# Designing a minibinder against a universal stress protein

The binder covers a surface of the universal stress protein from a Rhodothermales bacterium that centres on a hydrophobic β-strand. Helices and loops flank it with leucine, methionine, phenylalanine and several charged residues.

Target sequence: MVVLFAAKLTEPEAVTQAVSDLVRRLDAELWVLHVAPPVPTSAFTSVDPMTGLGDLASYALYDPELQEELEKAEASAFDSFLTQRFEQPVHASLKTGYPAAMILEDAREHDVNLIIVGKRQHGRIERFLMGDVAREVAEQSALPVLLMPFDEKPSD

Starting binder, 84 residues: GIVTPRFIFSAPLKLEVEEVYDKDGKKDAEATISADGKTLTLTGDKDKRKDMQKVVLRYADDPKAEPFEFVLNEPGSPATLSAN

Computed backbone of the complex, before any changes:
Amino acid sequence: MVVLFAAKLTEPEAVTQAVSDLVRRLDAELWVLHVAPPVPTSAFTSVDPMTGLGDLASYALYDPELQEELEKAEASAFDSFLTQRFEQPVHASLKTGYPAAMILEDAREHDVNLIIVGKRQHGRIERFLMGDVAREVAEQSALPVLLMPFDEKPSD
Amino acid sequence: GIVTPRFIFSAPLKLEVEEVYDKDGKKDAEATISADGKTLTLTGDKDKRKDMQKVVLRYADDPKAEPFEFVLNEPGSPATLSAN
Repeated sequence: MVVLFAAKLTEPEAVTQAVSDLVRRLDAELWVLHVAPPVPTSAFTSVDPMTGLGDLASYALYDPELQEELEKAEASAFDSFLTQRFEQPVHASLKTGYPAAMILEDAREHDVNLIIVGKRQHGRIERFLMGDVAREVAEQSALPVLLMPFDEKPSD
Repeated sequence: GIVTPRFIFSAPLKLEVEEVYDKDGKKDAEATISADGKTLTLTGDKDKRKDMQKVVLRYADDPKAEPFEFVLNEPGSPATLSAN
């Protein structure tokens, strides 16, 4: 079984521990994918709190040296995340684009059987809501999507 | 309906089904785990399953682990995953 975890890099340790536990119980191969946001031509994107790269992506369009530094920062943040969160060997993919499209592409490239996405929620009312990425992936793919929910109490 | 959506794990898991949610956030269908712990099957009336969105699963052997959710789509042929 081949499992793909689509990581935003902001998930609490409880999420990545749950992913690792499931993968070990399945004796599965794990791919961890990070999708960096696309770089807009004219506007700032939302800032990822963990990386801070969203706002700087717009400046990279004006300066190739800055673009290179942003790409290195993204890769470094992803490498740090992998090292801190997973004790077992994992495969890694880093893509740039719209999350659902890149997740489906990476799943095809690596013959993935199961897709895992973290889901931020605030209490019971949000337990049944799907994030836009998970919904889009489920609607466009025959692959099952597993949601790892987490509350506002990260890494308690 | 005679077509039963299922997901086949690559190894036995000691899972329990906590709840099955529809798109409106309430239980609309039922799900079972096979005796060997390898197969999750959506059960109940096929018409009810048209609204089913998520199956909440918990490890029976680890009460500290947080439950997780399977989102299953019912295409013309239900997705089935086998062990590698």

Every structure and binding outcome here comes from computation, and nothing is measured.

Initially, binder Glu69 and Val71 form backbone hydrogen bonds with target Leu147 and Val145, pairing the two strands, while binder Phe68 and Phe70 rest against target Leu146. Each variant is compared with the parent sequence, the best design so far.

## p.Glu74Arg

Predicted binding is essentially unchanged, and the parent sequence stays. Neither glutamate nor arginine holds a contact with the target from this loop, which may explain why reversing the charge matters little.

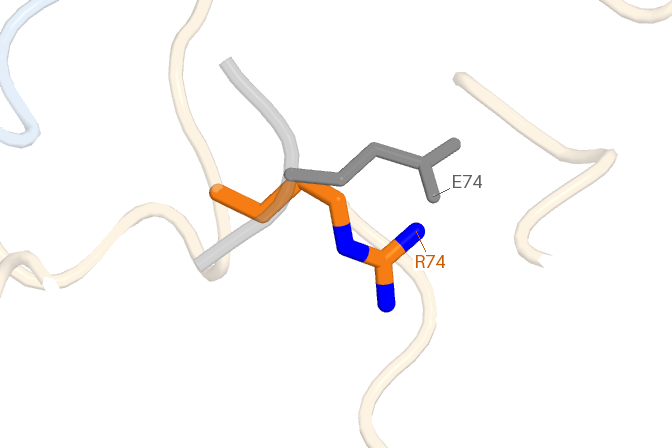
Close-up of p.Glu74Arg, with the old side chain gray and the new one orange; target residues, blue in close-ups, are too distant to appear here. The close-ups each come from a single predicted structure, whose polar contacts are dashed; the text follows the consensus of the predictions, so the two can differ.

## p.Leu13Tyr + p.Asp24Leu + p.Asp61Gln + p.Phe68Tyr

Predicted binding is far weaker. In the parent sequence, Leu13 lies against target Arg25 and Leu26, Asp24 grazes target Phe128, Asp61 forms a salt bridge with target Arg25, and Phe68 meets target Leu146 and Met148. The variant cannot be placed reliably, so a lost charge pair and a poorly buried hydroxyl are only possible causes.

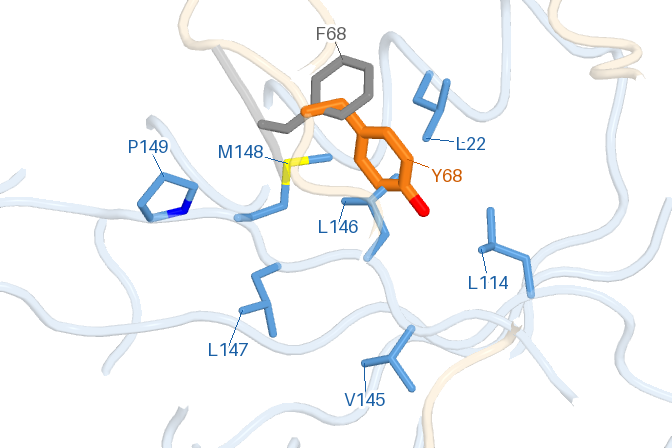
The p.Phe68Tyr site, overlaid on the parent's pose, with target Leu22, Leu146 and Met148.

## p.Leu57Ala + p.Glu66Pro

This pair is expected to help, and both mutations enter the parent sequence. Neither strand position 57 nor loop position 66 steadily touches the target, before or after. Elsewhere, binder Leu13 gains target Leu22, while binder Phe70 loses target Leu114 and Pro144. Proline might stiffen the loop, but the contacts give no clear explanation.

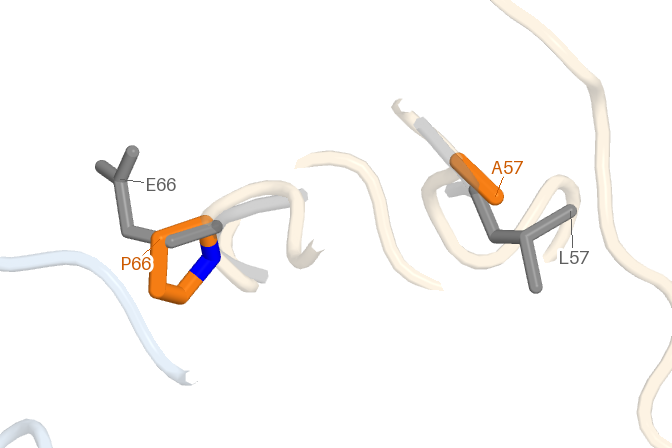
The p.Leu57Ala + p.Glu66Pro sites, with no target residue in range.

## p.Ser10Gln + p.Tyr59Asp

These mutations are expected to hurt badly. The binder's loop residue Ser10 normally touches target Met1 and hydrogen-bonds to the backbone of target Leu26, while its strand residue Tyr59 leans on target Arg25. No dependable complex emerges; perhaps glutamine fits poorly, or aspartate cannot replace the ring's packing.

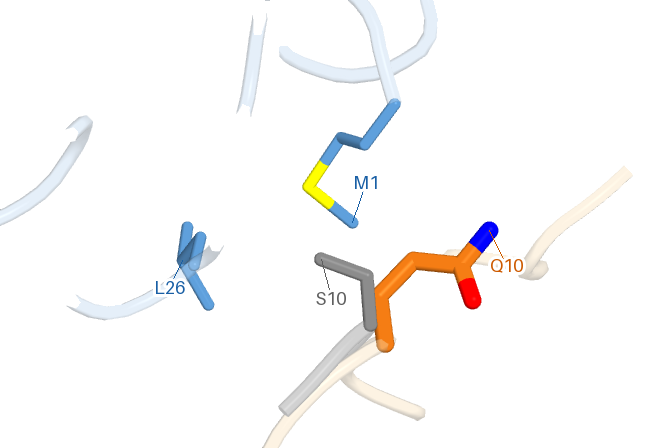
The p.Ser10Gln site beside target Met1 and Leu26.

## p.Ser10Val + p.Tyr59Arg

Modelled binding is much weaker, and the binder's placement is uncertain. Valine lacks serine's hydroxyl, and arginine would bring positive charge toward target Arg25. Both charges at position 59 now accompany large losses, although Ser10 changes each time too.

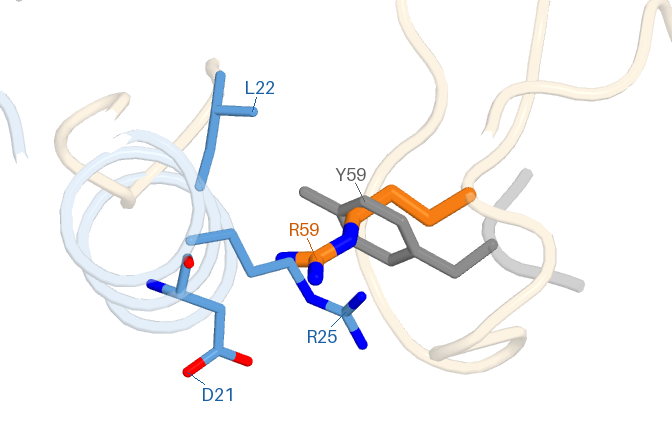
The p.Tyr59Arg site, overlaid on the parent's pose, with target Asp21, Leu22 and Arg25.

## p.Lys54Asn

Predicted binding is stronger, and Asn54 is carried forward. The lysine on this binder strand sits near target Lys119, whereas neutral asparagine only brushes target Met130 and Leu147. Relief of charge repulsion is a likely reason. Binder Tyr21 also gains a hydrogen bond to target Lys119, and binder Phe7 reaches target Met1 and Asn113.

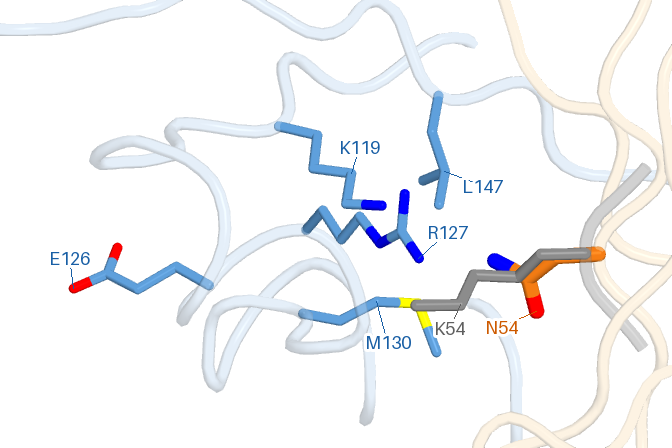
The p.Lys54Asn site with target Lys119, Met130 and Leu147.

## p.Met52Trp + p.Asp61Glu

Together, these loop mutations weaken predicted binding. Methionine touches target Ala138 and Glu139, but bulky tryptophan keeps only the latter. Glutamate preserves the charge at position 61 yet loses the salt bridge to target Arg25, suggesting that length matters. Either mutation could be responsible.

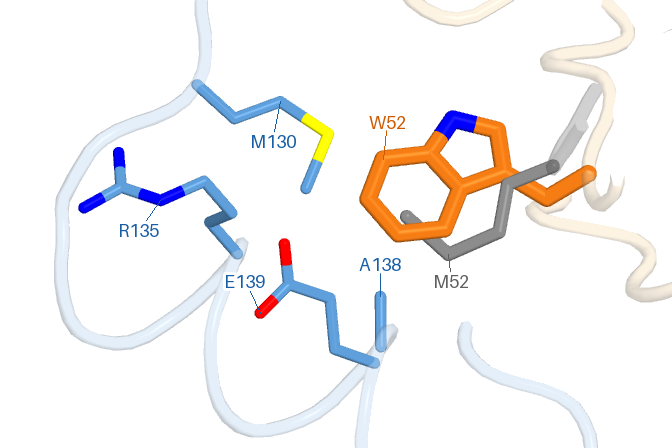
The p.Met52Trp site with target Met130, Arg135, Ala138 and Glu139.

## p.Pro5Asp + p.Glu74Arg

The variant is predicted to bind more strongly and becomes the parent sequence. Neither position has a lasting target contact in either design. Binder Glu69 gains packing against target Leu147, while the contacts just acquired by binder Phe7 and Tyr21 disappear. Arg74 alone was neutral in the starting design, pointing to Asp5 or the combination, but the mechanism is unclear.

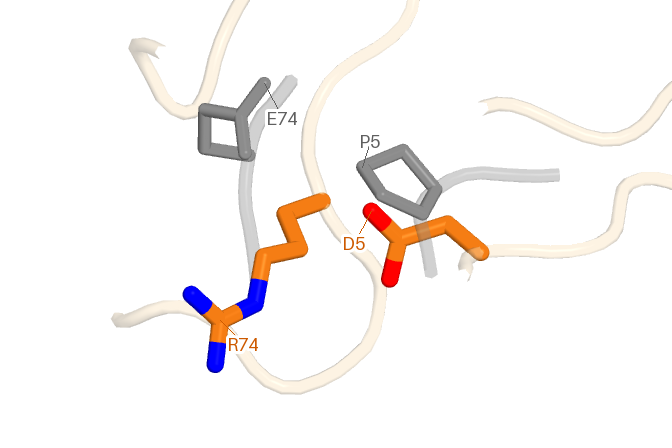
The p.Pro5Asp + p.Glu74Arg sites, with no target residue near enough to draw.

## p.Val71Leu + p.Ser82Ile

Computed binding holds level, so neither mutation is kept. Binder Leu71 preserves the backbone pairing with target Val145 but trades packing against target Met130 and Leu147 for Ala134 and Val145. Binder Ile82 reaches target Pro144, while binder Tyr21 leaves target Phe128. These gains and losses may cancel.

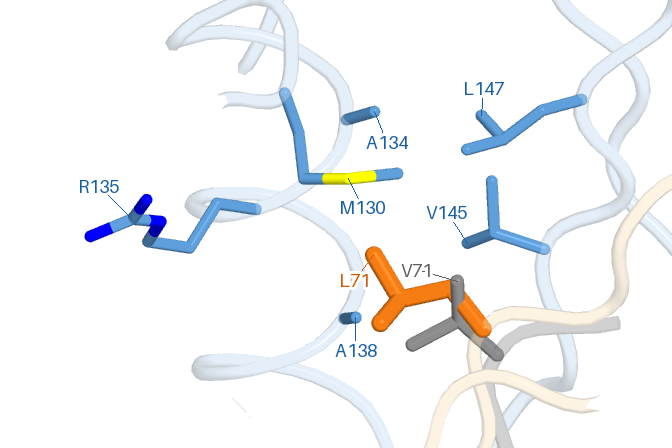
The p.Val71Leu site among target Met130, Ala134, Val145 and Leu147.

## p.Tyr21Glu + p.Tyr59Pro

A large drop in predicted binding follows, and the binder shifts. Binder Tyr21 lies against target Arg127 and Phe128; glutamate instead forms a salt bridge with that arginine, while binder Glu19 loses its own. Proline at position 59 scarcely reaches target Arg25 and, lacking a backbone NH, may disturb its strand.

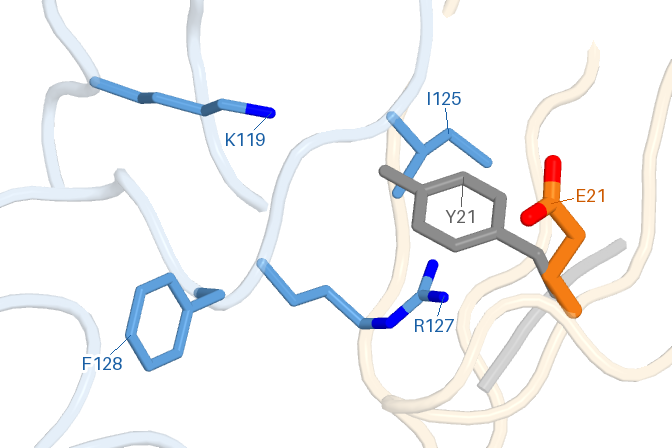
The p.Tyr21Glu site with target Lys119, Arg127 and Phe128.

## p.Ser82Trp

This mutation is expected neither to help nor to hurt, and is not retained. Neither side chain engages the target from this strand, so the extra hydrophobic surface apparently goes unused.

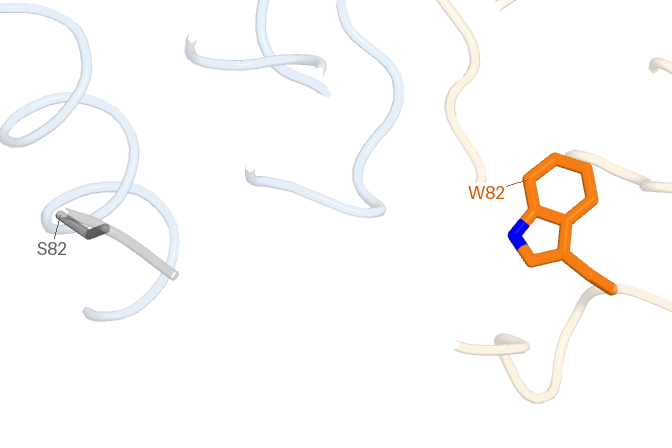
The p.Ser82Trp site, with the old binder overlaid on the new pose and no target residue nearby.

## p.Phe70Met

Predicted binding is about the same, and Phe70 stays. Methionine maintains the contact with target Leu146, suggesting that a flexible nonpolar chain can stand in for the ring on the binder's pairing strand.

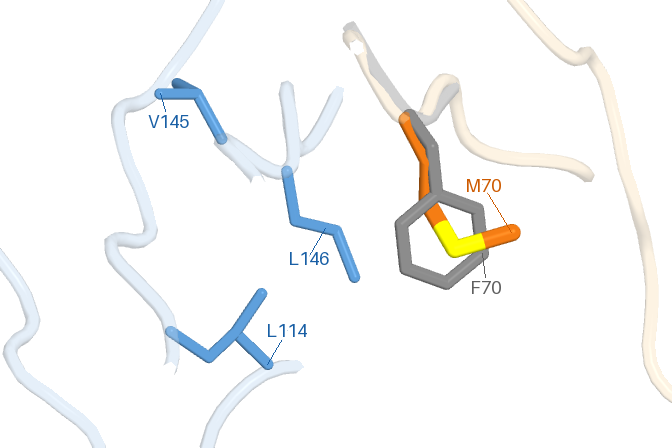
The p.Phe70Met site with target Leu114, Val145 and Leu146.

## p.Phe70Tyr

Here modelled binding is weaker. Tyrosine still meets target Leu146, but binder Glu69 loses its packing against target Leu147, despite gains elsewhere for binder Phe7 and Tyr21. Since methionine is tolerated, the likely difficulty is a polar hydroxyl in hydrophobic surroundings.

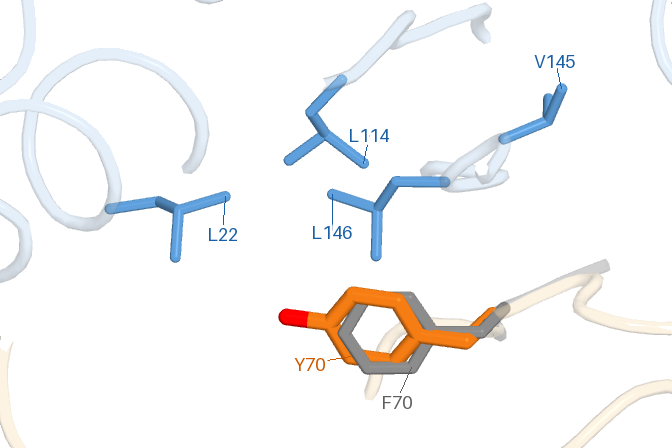
The p.Phe70Tyr site with target Leu22, Leu114 and Leu146.

## p.Asp61Leu + p.Leu72Lys

The pair is expected to hurt severely. Binder position 61 loses its salt bridge to target Arg25, and strand position 72 loses its hydrophobic contact with target Pro144. Neither replacement finds a partner, and their costs cannot be separated.

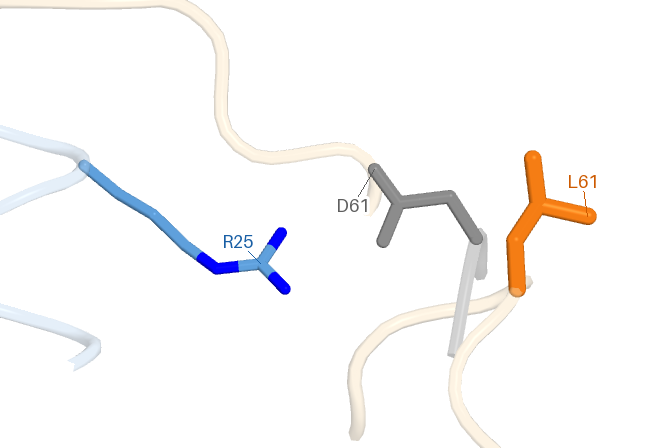
The p.Asp61Leu site beside target Arg25.

## p.Tyr21Leu + p.Met52Asn

Predicted binding falls sharply, leaving no trustworthy model of the complex. Leucine lacks the ring and hydroxyl that binder Tyr21 offers target Arg127 and Phe128. Asparagine is shorter and more polar than the methionine resting on target Ala138 and Glu139. Either difference might matter.

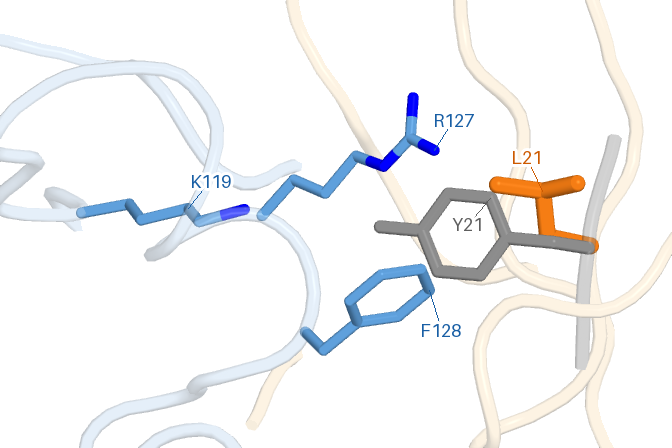
The p.Tyr21Leu site, overlaid on the parent's pose, with target Lys119, Arg127 and Phe128.

## p.Ile8Thr + p.Ala11Phe

Weaker binding is predicted. Position 8 loses a faint contact with target Met1, while loop position 11 now reaches both target Met1 and Leu26. The binder shifts and makes other contacts, but its Phe9 and Ser10 lose their hold on target Leu26. The larger ring may displace its neighbours.

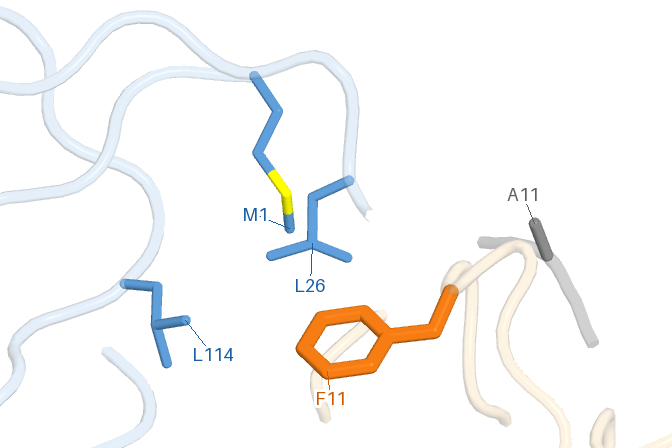
The p.Ala11Phe site, with the old binder overlaid on the new pose, near target Met1, Leu26 and Leu114.

## p.Glu19Tyr + p.Tyr59Phe + p.Ser82Glu + p.Asn84Lys

Predicted binding strengthens, and all four mutations are kept. Binder Phe59 touches target Asp21 and Leu22 as well as Arg25, perhaps settling better without the hydroxyl. The backbone of binder Lys84 hydrogen-bonds to target Asn113, and binder Glu82 skims target Asn113 and Pro144. Position 19 gives up its salt bridge to target Arg127 for glancing contacts.

The binder also shifts: its Phe7 gains target Leu114 and Val145, while its Phe9, Ser10 and Leu72 lose packing. No single mutation can take the credit.

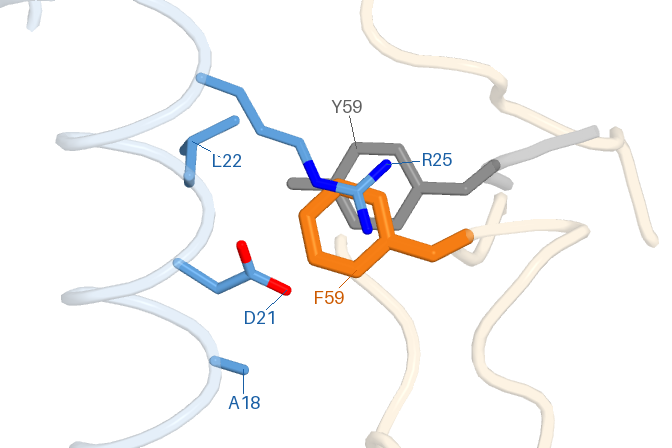
The p.Tyr59Phe site with target Ala18, Asp21, Leu22 and Arg25.

## What this target wants from a binder

That last variant is the best overall, with far stronger predicted binding than the start. It carries p.Pro5Asp + p.Glu19Tyr + p.Lys54Asn + p.Leu57Ala + p.Tyr59Phe + p.Glu66Pro + p.Glu74Arg + p.Ser82Glu + p.Asn84Lys.

Final binder: GIVTDRFIFSAPLKLEVEYVYDKDGKKDAEATISADGKTLTLTGDKDKRKDMQNVVARFADDPKAPPFEFVLNRPGSPATLEAK

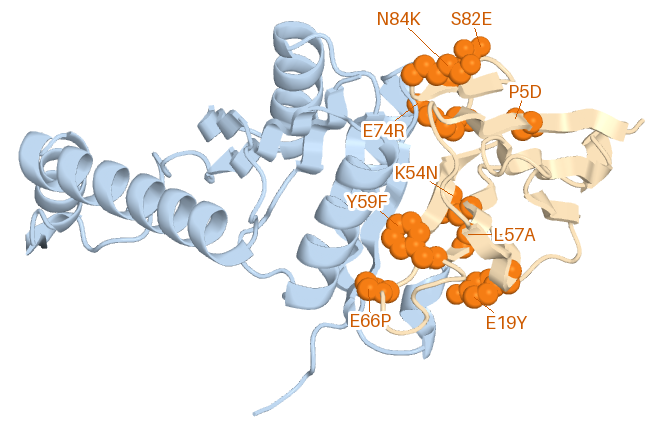
The final complex, with the target pale blue, the binder pale orange and side chains that differ from the start as orange spheres.

The predictions favor a binder strand that pairs with target Val145 and Leu147 and presents nonpolar side chains: Phe68, phenylalanine or methionine at 70, and valine or possibly leucine at 71. Binder Glu69 complements target Lys119, and a neutral residue at binder position 54 is preferred to lysine. In the final model, binder Pro66 also meets the target helix around Ala18, and binder Arg74 hydrogen-bonds to the backbone of target Ala138, Ser141 and Leu143.

On the flanks, where the evidence comes from combined mutations, the models favor an aromatic ring at 59 and aspartate at 61 facing target Arg25, Leu13 against target Leu26, Tyr21 against target Phe128, and Met52 against target Ala138. They argue against positive charge beside target Lys119, a hydroxyl on the binder's ring at 70 and, more tentatively, bulk at 11 or charge or proline at 59.